# Antibody recognition of a MATH domain-containing protein

The target is a MATH domain-containing protein from Mesangiospermae: MSDSKVETISRLAQWRIDNFGPCTYRRSESFKVGLWNWHLSIEKNRYLYVRLFPEPGRVLKDQFPIAKFVVRVSNVGVNRRNYVSPVHERLLRTNEDFVWPVESNFQGRFIIDVEFLDLKLCPLNVSTYRESHVSVPFNAVGFTV

The starting antibody Fv, with heavy (HC) and light (LC) chains each numbered sequentially: VH: DVQLQESGPSLVKPSQTLSLTCSVTGDSITSNDWSWIRKFPGNRLEYMGYVKKDGDTYYNPSLKSRISITRDTSKNQYYLDLNSVTTEDTATYYCANDSLVYWGQGTLVTVSA VL: DIVLTQSPATLSVTPGNSVSLSCRASQSISIALHWYQQKSHESPRLLIKFATRSVSGIPSRFSGSGSGTDFTLSINSVETEDFGMYFCQQPKVDPLTFGGGTKLEIK

Co-folded model of the target and the binder:
Amino acid sequence: MSDSKVETISRLAQWRIDNFGPCTYRRSESFKVGLWNWHLSIEKNRYLYVRLFPEPGRVLKDQFPIAKFVVRVSNVGVNRRNYVSPVHERLLRTNEDFVWPVESNFQGRFIIDVEFLDLKLCPLNVSTYRESHVSVPFNAVGFTV
Amino acid sequence: DVQLQESGPSLVKPSQTLSLTCSVTGDSITSNDWSWIRKFPGNRLEYMGYVKKDGDTYYNPSLKSRISITRDTSKNQYYLDLNSVTTEDTATYYCANDSLVYWGQGTLVTVSA
Amino acid sequence: DIVLTQSPATLSVTPGNSVSLSCRASQSISIALHWYQQKSHESPRLLIKFATRSVSGIPSRFSGSGSGTDFTLSINSVETEDFGMYFCQQPKVDPLTFGGGTKLEIK
């Protein structure tokens, strides 16, 4: 079974990691929340670095998400450990706009959760700041700006 | 409170093996990863390597196969061995935890004939 | 190896003034950059972790900024106890590396 899939329900996304150890890097398959396809990635070199970013590729319009979210890393099993990020709110364009170093040793099997609290976009033709941000529903089928 | 203390000779002759001990208190040596770092005259710092809680090691390639880091869990100590030293190995040697937050006081080792 | 280049090599400052110390990485290290202070005859002391994150017990006059390849340590209103060596250190890629240091000295 591939551990690259992210399961989503509305504002919640969960990536189950089955066997992280031989490799120091893994990127999830894309998952849709709001208007965007997203990836999570993990990179281990002393610390576990968690990234959340919109899928790089064919975006015909430069409409990047402004996302408010929390990330959680937890182990699986009896002695549960949870590491929860602060609430983040930021413009996410590349895989370098959100990087969260987890200062605990996670190996093997664990879970990464993302809870989206708000999604917005700034339309391409905006000349005025902030008041032009448009809220985007987490299930955005048929949503247009 | 985690405390680390280096011990060993302050003078080593060229071509010999430099051997240092780090004594750890306030934490079990098997619960963490542990490092060696050295500072040369002129304030250049070099990360030498670490031993992991599972016993695996990492060594800086600049030290090639001259370095060995080992531990004795019954004594709560870990060790640095640096073979075939030259005067260029004269430095202050530090032990530290993995995150490099807790450091020993450092011990100056001079390599001289 | 990732090379960290610190500038200036020496920075002379009158106590009470503010300073900025620079560290540049030879390739992107994202936010993986720590700052250390080392005074004479002391061990290095962690000041800032992950480029911007504060460390418990460190005075608030120390702050960090930057990401990618360019990083800055700022000291607002330098005090006499702040004089000494400052090192940046990258914890992302083995072997871990340090910058060459900036000496902060009284003007």

All structures and binding outcomes here are computed predictions, with no affinity measurements behind them.

## The light chain against the target's tyrosines

The first mutant combines LC I31L in CDR-L1 with LC F50V in CDR-L2 and is disfavored by the calculation. In the starting design, LC I31 rests against target V99 and P101, while the LC F50 ring meets target Y47, Y49, P101 and E103. Valine probably cannot cover so broad a patch, but the mutant has no reliable pose and either replacement may be responsible. The starting sequence remains the working design.

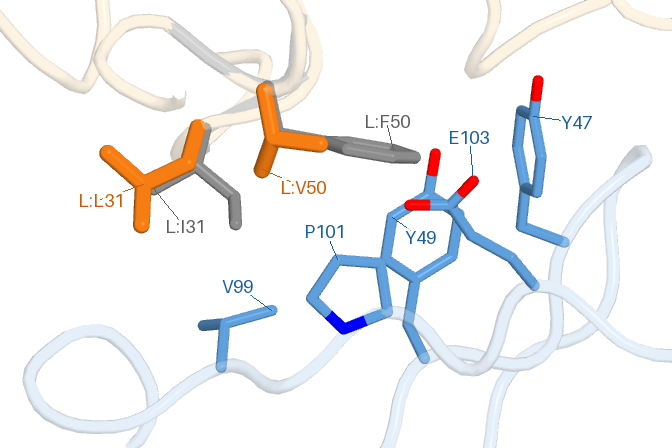
LC F50V and LC I31L are overlaid on the earlier pose, with old side chains gray, new ones orange, and target Y47, Y49, V99, P101 and E103 blue. In every panel, a dashed line is a polar contact in that particular model; the description keeps to bonds found in a majority of the models.

Pairing LC F50I with LC L96F in CDR-L3 is also disfavored. Isoleucine keeps LC position 50 hydrophobic but lacks a flat aromatic face, and phenylalanine adds bulk where LC L96 lies against target R46. The new contacts cannot be established, and neither replacement is kept.

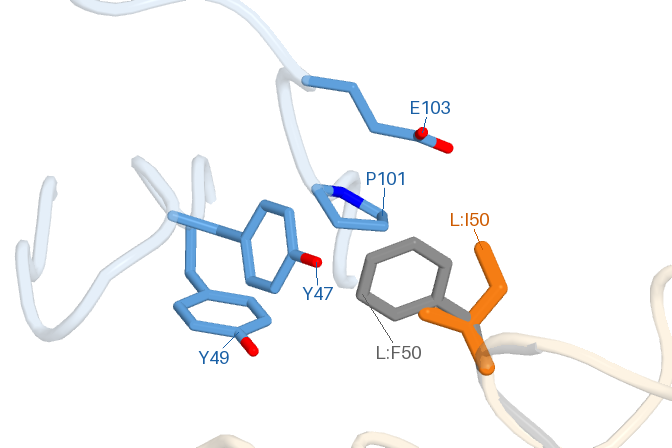
LC F50I is superimposed on the earlier pose beside target Y47, Y49, P101 and E103.

HC D98N in CDR-H3, together with LC A32R in CDR-L1, is favored, and both enter the working design. The asparagine exchanges a salt bridge to target R46 for a hydrogen bond, preserving the packing and backbone hydrogen bond there. The arginine lies against target Y49, as alanine does, and adds a salt bridge to target E43, despite approaching the positive target R51.

Nearby, HC S99 settles against target Y47, and LC R53 gains hydrogen bonds to target Y83 and the P101 backbone. Some LC contacts with target Y47, E96 and V99 lapse. The added polar contacts may outweigh these losses, though neither replacement can be credited alone.

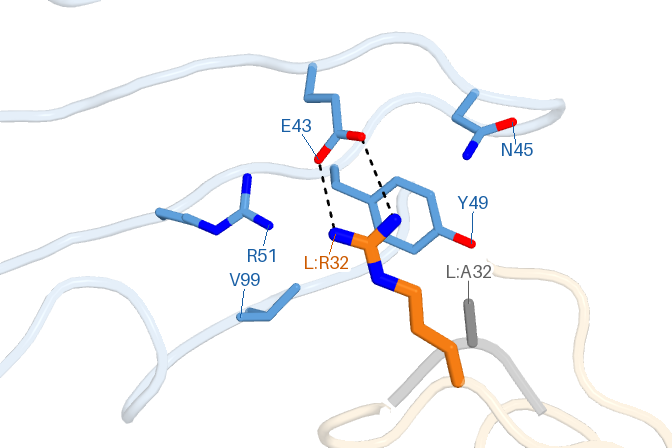
LC A32R is shown with target E43, N45, Y49, R51 and V99.

Made alone, LC F50V is strongly disfavored. The mutant cannot be placed with confidence, but the penalty now belongs to a single replacement. A short, branched side chain is presumably a poor substitute for a ring that spans target Y47, Y49, P101 and E103.

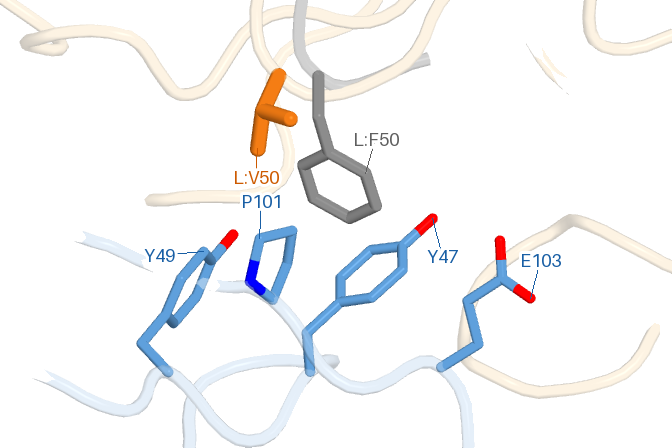
LC F50V appears among target Y47, Y49, P101 and E103.

## The margins of the interface

With HC V101E in CDR-H3 and LC V93T in CDR-L3, the mutant is favored and becomes the working design. HC V101 only grazes target Y47, and neither LC V93 nor either new residue holds a steady target contact. Elsewhere, LC R32 switches its salt bridge from target E43 to E96, and framework LC K49 loses its packing against target E103. Both replacements make the binder more polar, but the contacts do not clearly explain the gain.

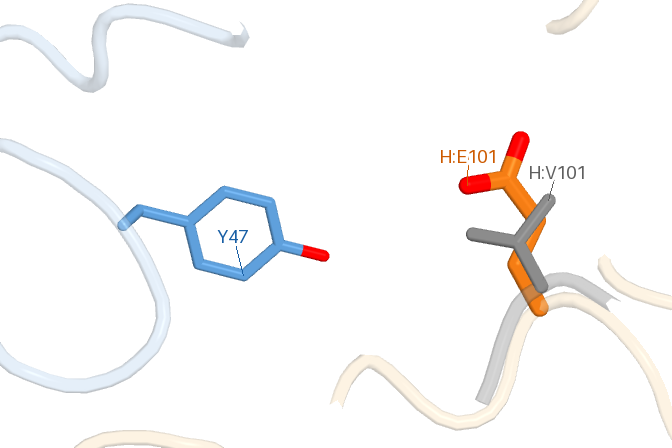
HC V101E is drawn with target Y47.

LC S30V, in CDR-L1, is heavily disfavored by the calculation. Serine hydrogen-bonds to the backbone of target E96 while fitting against target V99. Valine has no hydroxyl and takes more room, so a lost bond or crowding is plausible, although there is no dependable pose to confirm either.

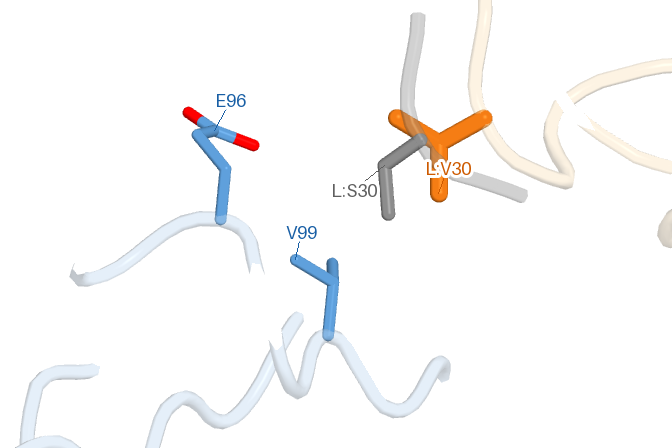
LC S30V is shown beside target E96 and V99.

## The light-chain loops around target Y47 and Y49

LC F50Y adds just a hydroxyl and is strongly disfavored. The model leaves the new ring's contacts unresolved. Taken with the valine and isoleucine mutants, this suggests that the patch formed by target Y47, Y49, P101 and E103 suits a broad ring without a polar tip.

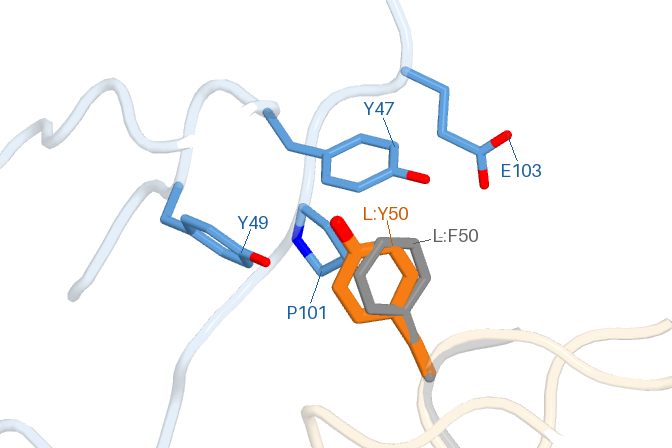
LC F50Y is laid onto the earlier pose with target Y47, Y49, P101 and E103.

The combination of LC I31L and LC P91I is disfavored. In CDR-L3, the proline only brushes target N45 and Y49, whereas isoleucine presses against target R46 and Y47. HC E101 also gains a hydrogen bond to target Y47. However, LC position 31 loses its hold on target P101, LC F50 parts from target Y49 and E103, and LC K92 loses its backbone hydrogen bond to target N45. The new packing seems to come at the expense of the surrounding fit.

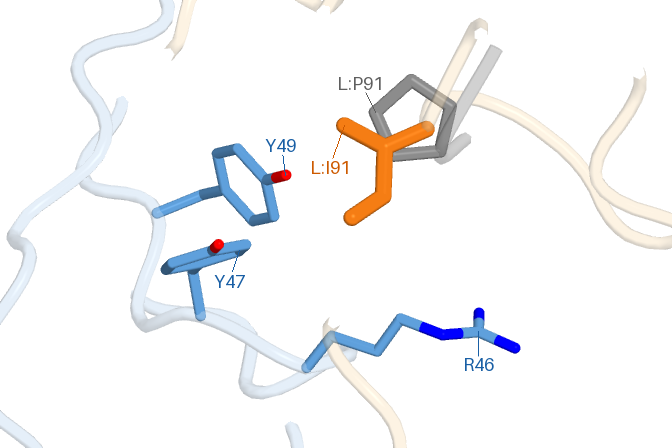
LC P91I appears with target R46, Y47 and Y49.

When LC P91A accompanies LC D94N, the result is sharply disfavored. Alanine removes proline's restraint on the CDR-L3 backbone, and asparagine removes the charge through which LC D94 forms a salt bridge with target R46. Either loss could matter, and no trustworthy pose emerges to distinguish them.

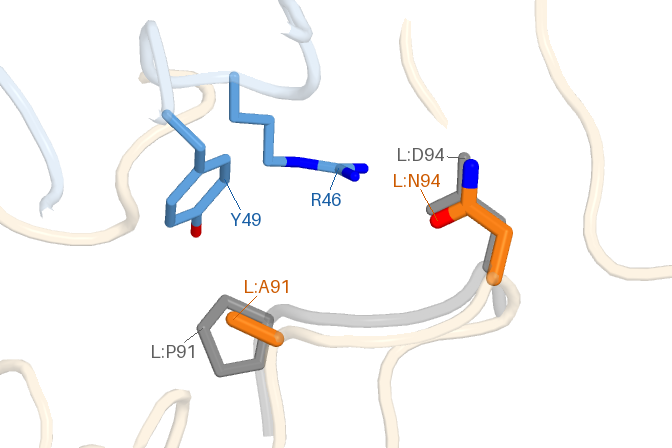
LC P91A and LC D94N are overlaid on the earlier pose near target R46 and Y49.

## The target's R46 loop and the neighboring CDR-L1 site

HC S99K, a single replacement in CDR-H3, is strongly favored and joins the working design. Serine touches only target Y47, while lysine lies against both R46 and Y47. Its flexible run of methylene groups probably supplies a longer packing surface while letting the charged tip avoid the arginine's like charge. No new salt bridge appears in the model.

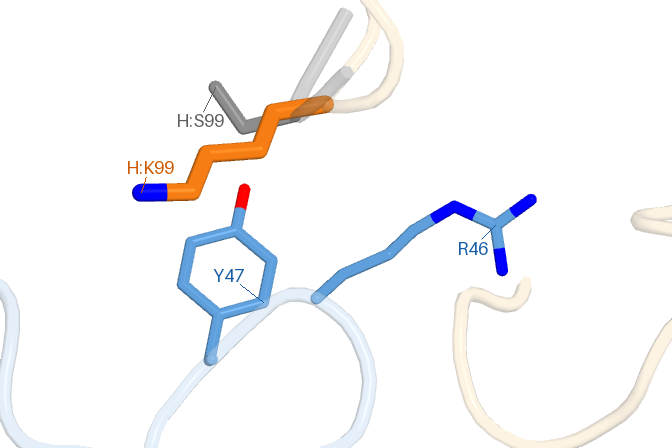
HC S99K is shown against target R46 and Y47.

HC K99P with LC R32A is disfavored by a wide margin. Proline retains contact with target Y47 but not R46, which also loses a hydrogen bond from framework HC Y47 and the backbone bond from HC N98. Alanine scarcely reaches target Y49 and cannot form the salt bridge to target E96. Relief of the like-charge approach to target R51 evidently does not offset these combined losses.

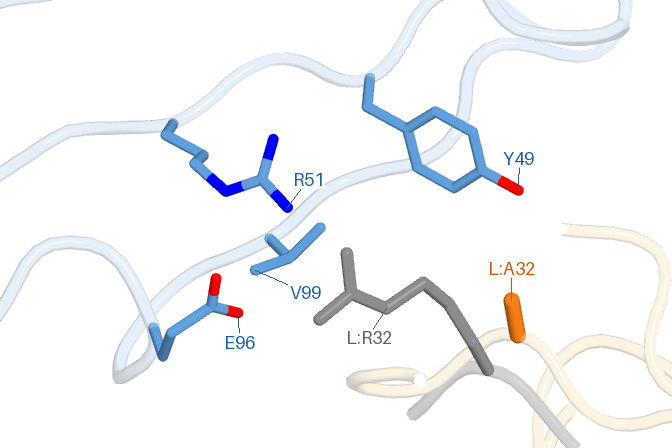
LC R32A is drawn with target Y49, R51, E96 and V99.

The mutant carrying LC R32T and LC D94L is likewise strongly disfavored. Threonine still rests on target Y49, but the salt bridges to target E96 and R46 are both gone, and leucine hardly meets R46. That target arginine gains backbone hydrogen bonds from LC P91 and LC K92 while losing contacts with HC Y47, HC Y50 and the HC N98 backbone. LC D94 may therefore help hold it against the heavy chain, though this pair does not isolate the effect.

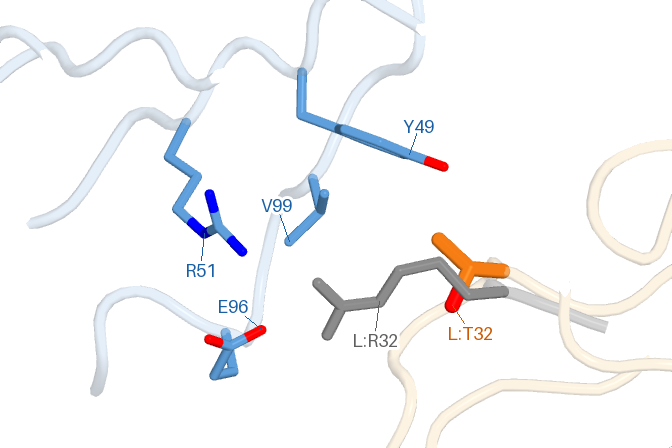
LC R32T appears beside target Y49, R51, E96 and V99.

Together, HC K99G and LC S30Y are heavily disfavored. Glycine makes a backbone hydrogen bond to target Y47 but gives up lysine's packing. Tyrosine reaches target R90, F98 and V99, hydrogen-bonding to R90 in place of serine's bond to the target E96 backbone. Meanwhile, LC F50 slips off target E103. The wider CDR-L1 footprint apparently cannot make up for the contacts surrendered.

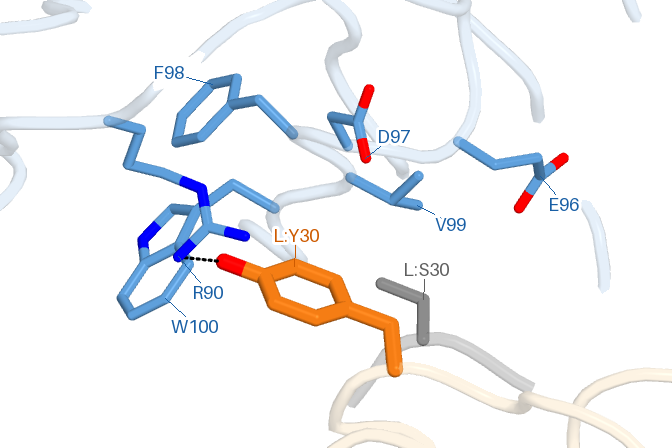
LC S30Y is shown with target R90, E96, D97, F98, V99 and W100.

For HC E101R plus LC D94L, the outcome is again strongly disfavored. In the working design, HC E101 merely skims target Y47, whereas LC D94 pairs with target R46. The mutant's placement is uncertain, but removing two acids and adding a base plausibly makes the binder less hospitable to that arginine.

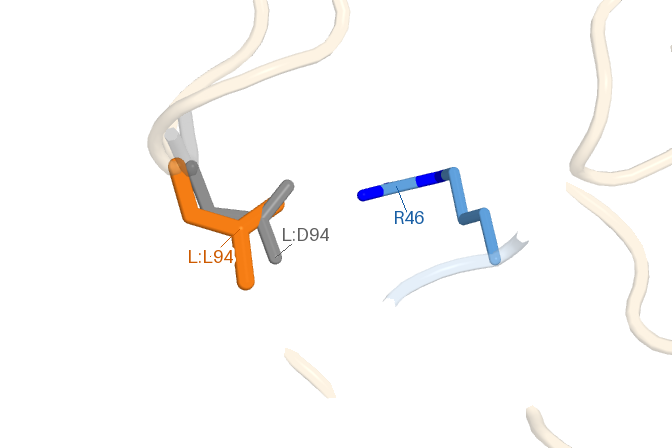
LC D94L is superimposed on the earlier pose next to target R46.

## The target segment from V99 to E103

LC I31M with LC R32N is neither favored nor disfavored to any clear degree, so the working design stands. Methionine extends the contact at target P101 to H88, F98 and W100. Asparagine trades arginine's contacts with target Y49 and E96 for packing on P101 and a hydrogen bond to the V99 backbone. Other contacts shift too, with LC F50 leaving target Y49 and LC K92 losing its bond to target N45. Gains and losses appear to balance.

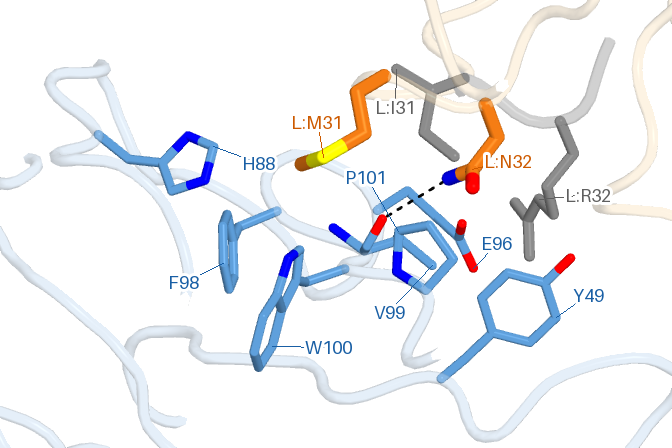
LC I31M and LC R32N are drawn with target Y49, H88, E96, F98, V99, W100 and P101.

Combining HC K99R with LC R53V leaves the calculation essentially indifferent, and neither is adopted. HC R99 preserves the packing on target R46 and Y47 and adds hydrogen bonds to the backbones of target R46 and E103. In CDR-L2, valine forfeits the contacts of LC R53 with target P101 and its salt bridge to target E103. A gain on one chain may be masking a loss on the other.

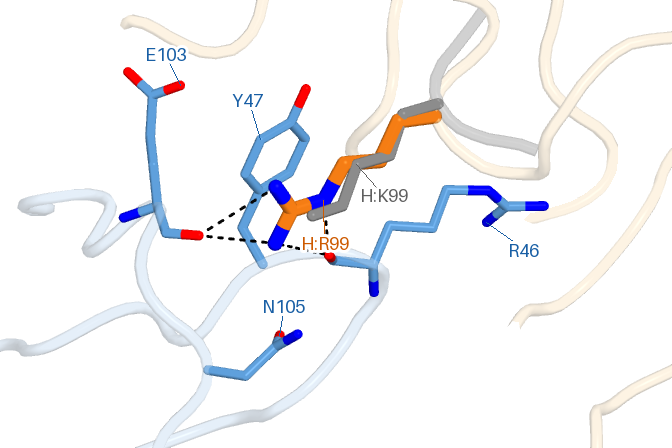
HC K99R appears with target R46, Y47, E103 and N105.

On its own, HC K99F is strongly disfavored. The ring touches target E103 as well as R46 and Y47, yet HC Y47 and HC Y50 lose their contacts with target R46, and HC E101 comes close to the similarly charged target E103. A rigid, neutral ring seems to disturb an arrangement that flexible, basic lysine and arginine both accommodate.

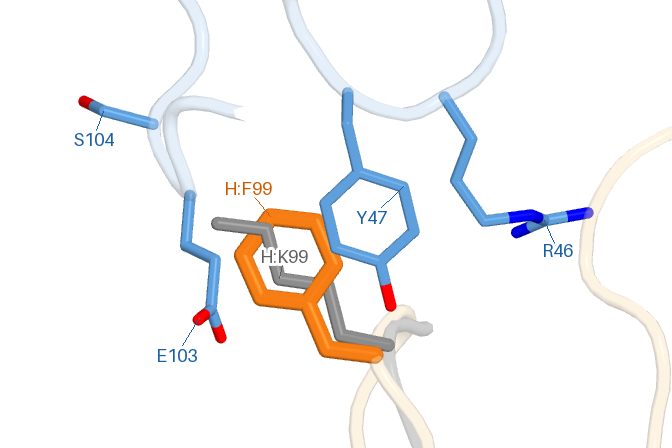
HC K99F is shown with target R46, Y47, E103 and S104, with the old binder laid onto the new pose.

## The interface as a whole

The best design overall carries HC D98N, HC S99K, HC V101E, LC A32R and LC V93T. The calculation strongly favors it over the start, with moderate confidence in the predicted interface.

Its sequence is: VH: DVQLQESGPSLVKPSQTLSLTCSVTGDSITSNDWSWIRKFPGNRLEYMGYVKKDGDTYYNPSLKSRISITRDTSKNQYYLDLNSVTTEDTATYYCANNKLEYWGQGTLVTVSA VL: DIVLTQSPATLSVTPGNSVSLSCRASQSISIRLHWYQQKSHESPRLLIKFATRSVSGIPSRFSGSGSGTDFTLSINSVETEDFGMYFCQQPKTDPLTFGGGTKLEIK

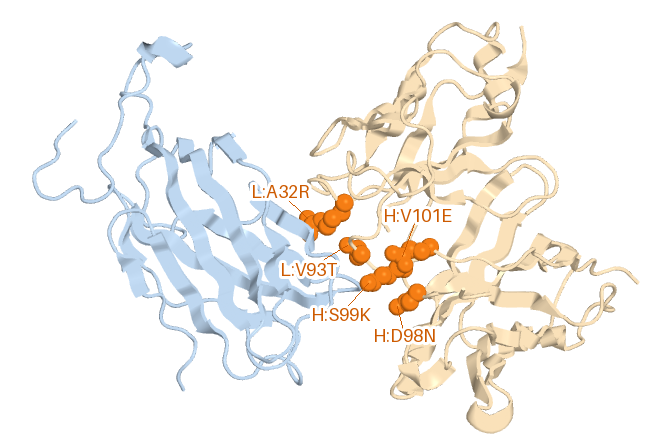
The final complex shows the target in pale blue, the binder in pale orange, and side chains that differ from the start as orange spheres.

The predictions favor a binder that surrounds target R46 with both chains: hydrogen bonds from HC Y47 and HC N98, packing from HC Y50 and LC L96, and a carboxylate from LC D94. At HC position 99 they favor a long, flexible, basic side chain along target R46 and Y47, with lysine the best supported.

On the adjoining surface, they favor phenylalanine at LC position 50 and a small hydrogen-bonding serine at LC position 30. LC R32 pairs with target E96, and LC K49 and LC R53 with target E103, although each arginine can be exchanged without clear cost alongside a suitable second replacement.

The clearest replacements to avoid are valine or tyrosine at LC position 50, valine at LC position 30 and phenylalanine at HC position 99. Losing LC P91 or LC D94 is also disfavored, though only tested in pairs. Extra contacts bring no predicted benefit where the heavy chain's hold on target R46 or the fit of LC F50 is loosened.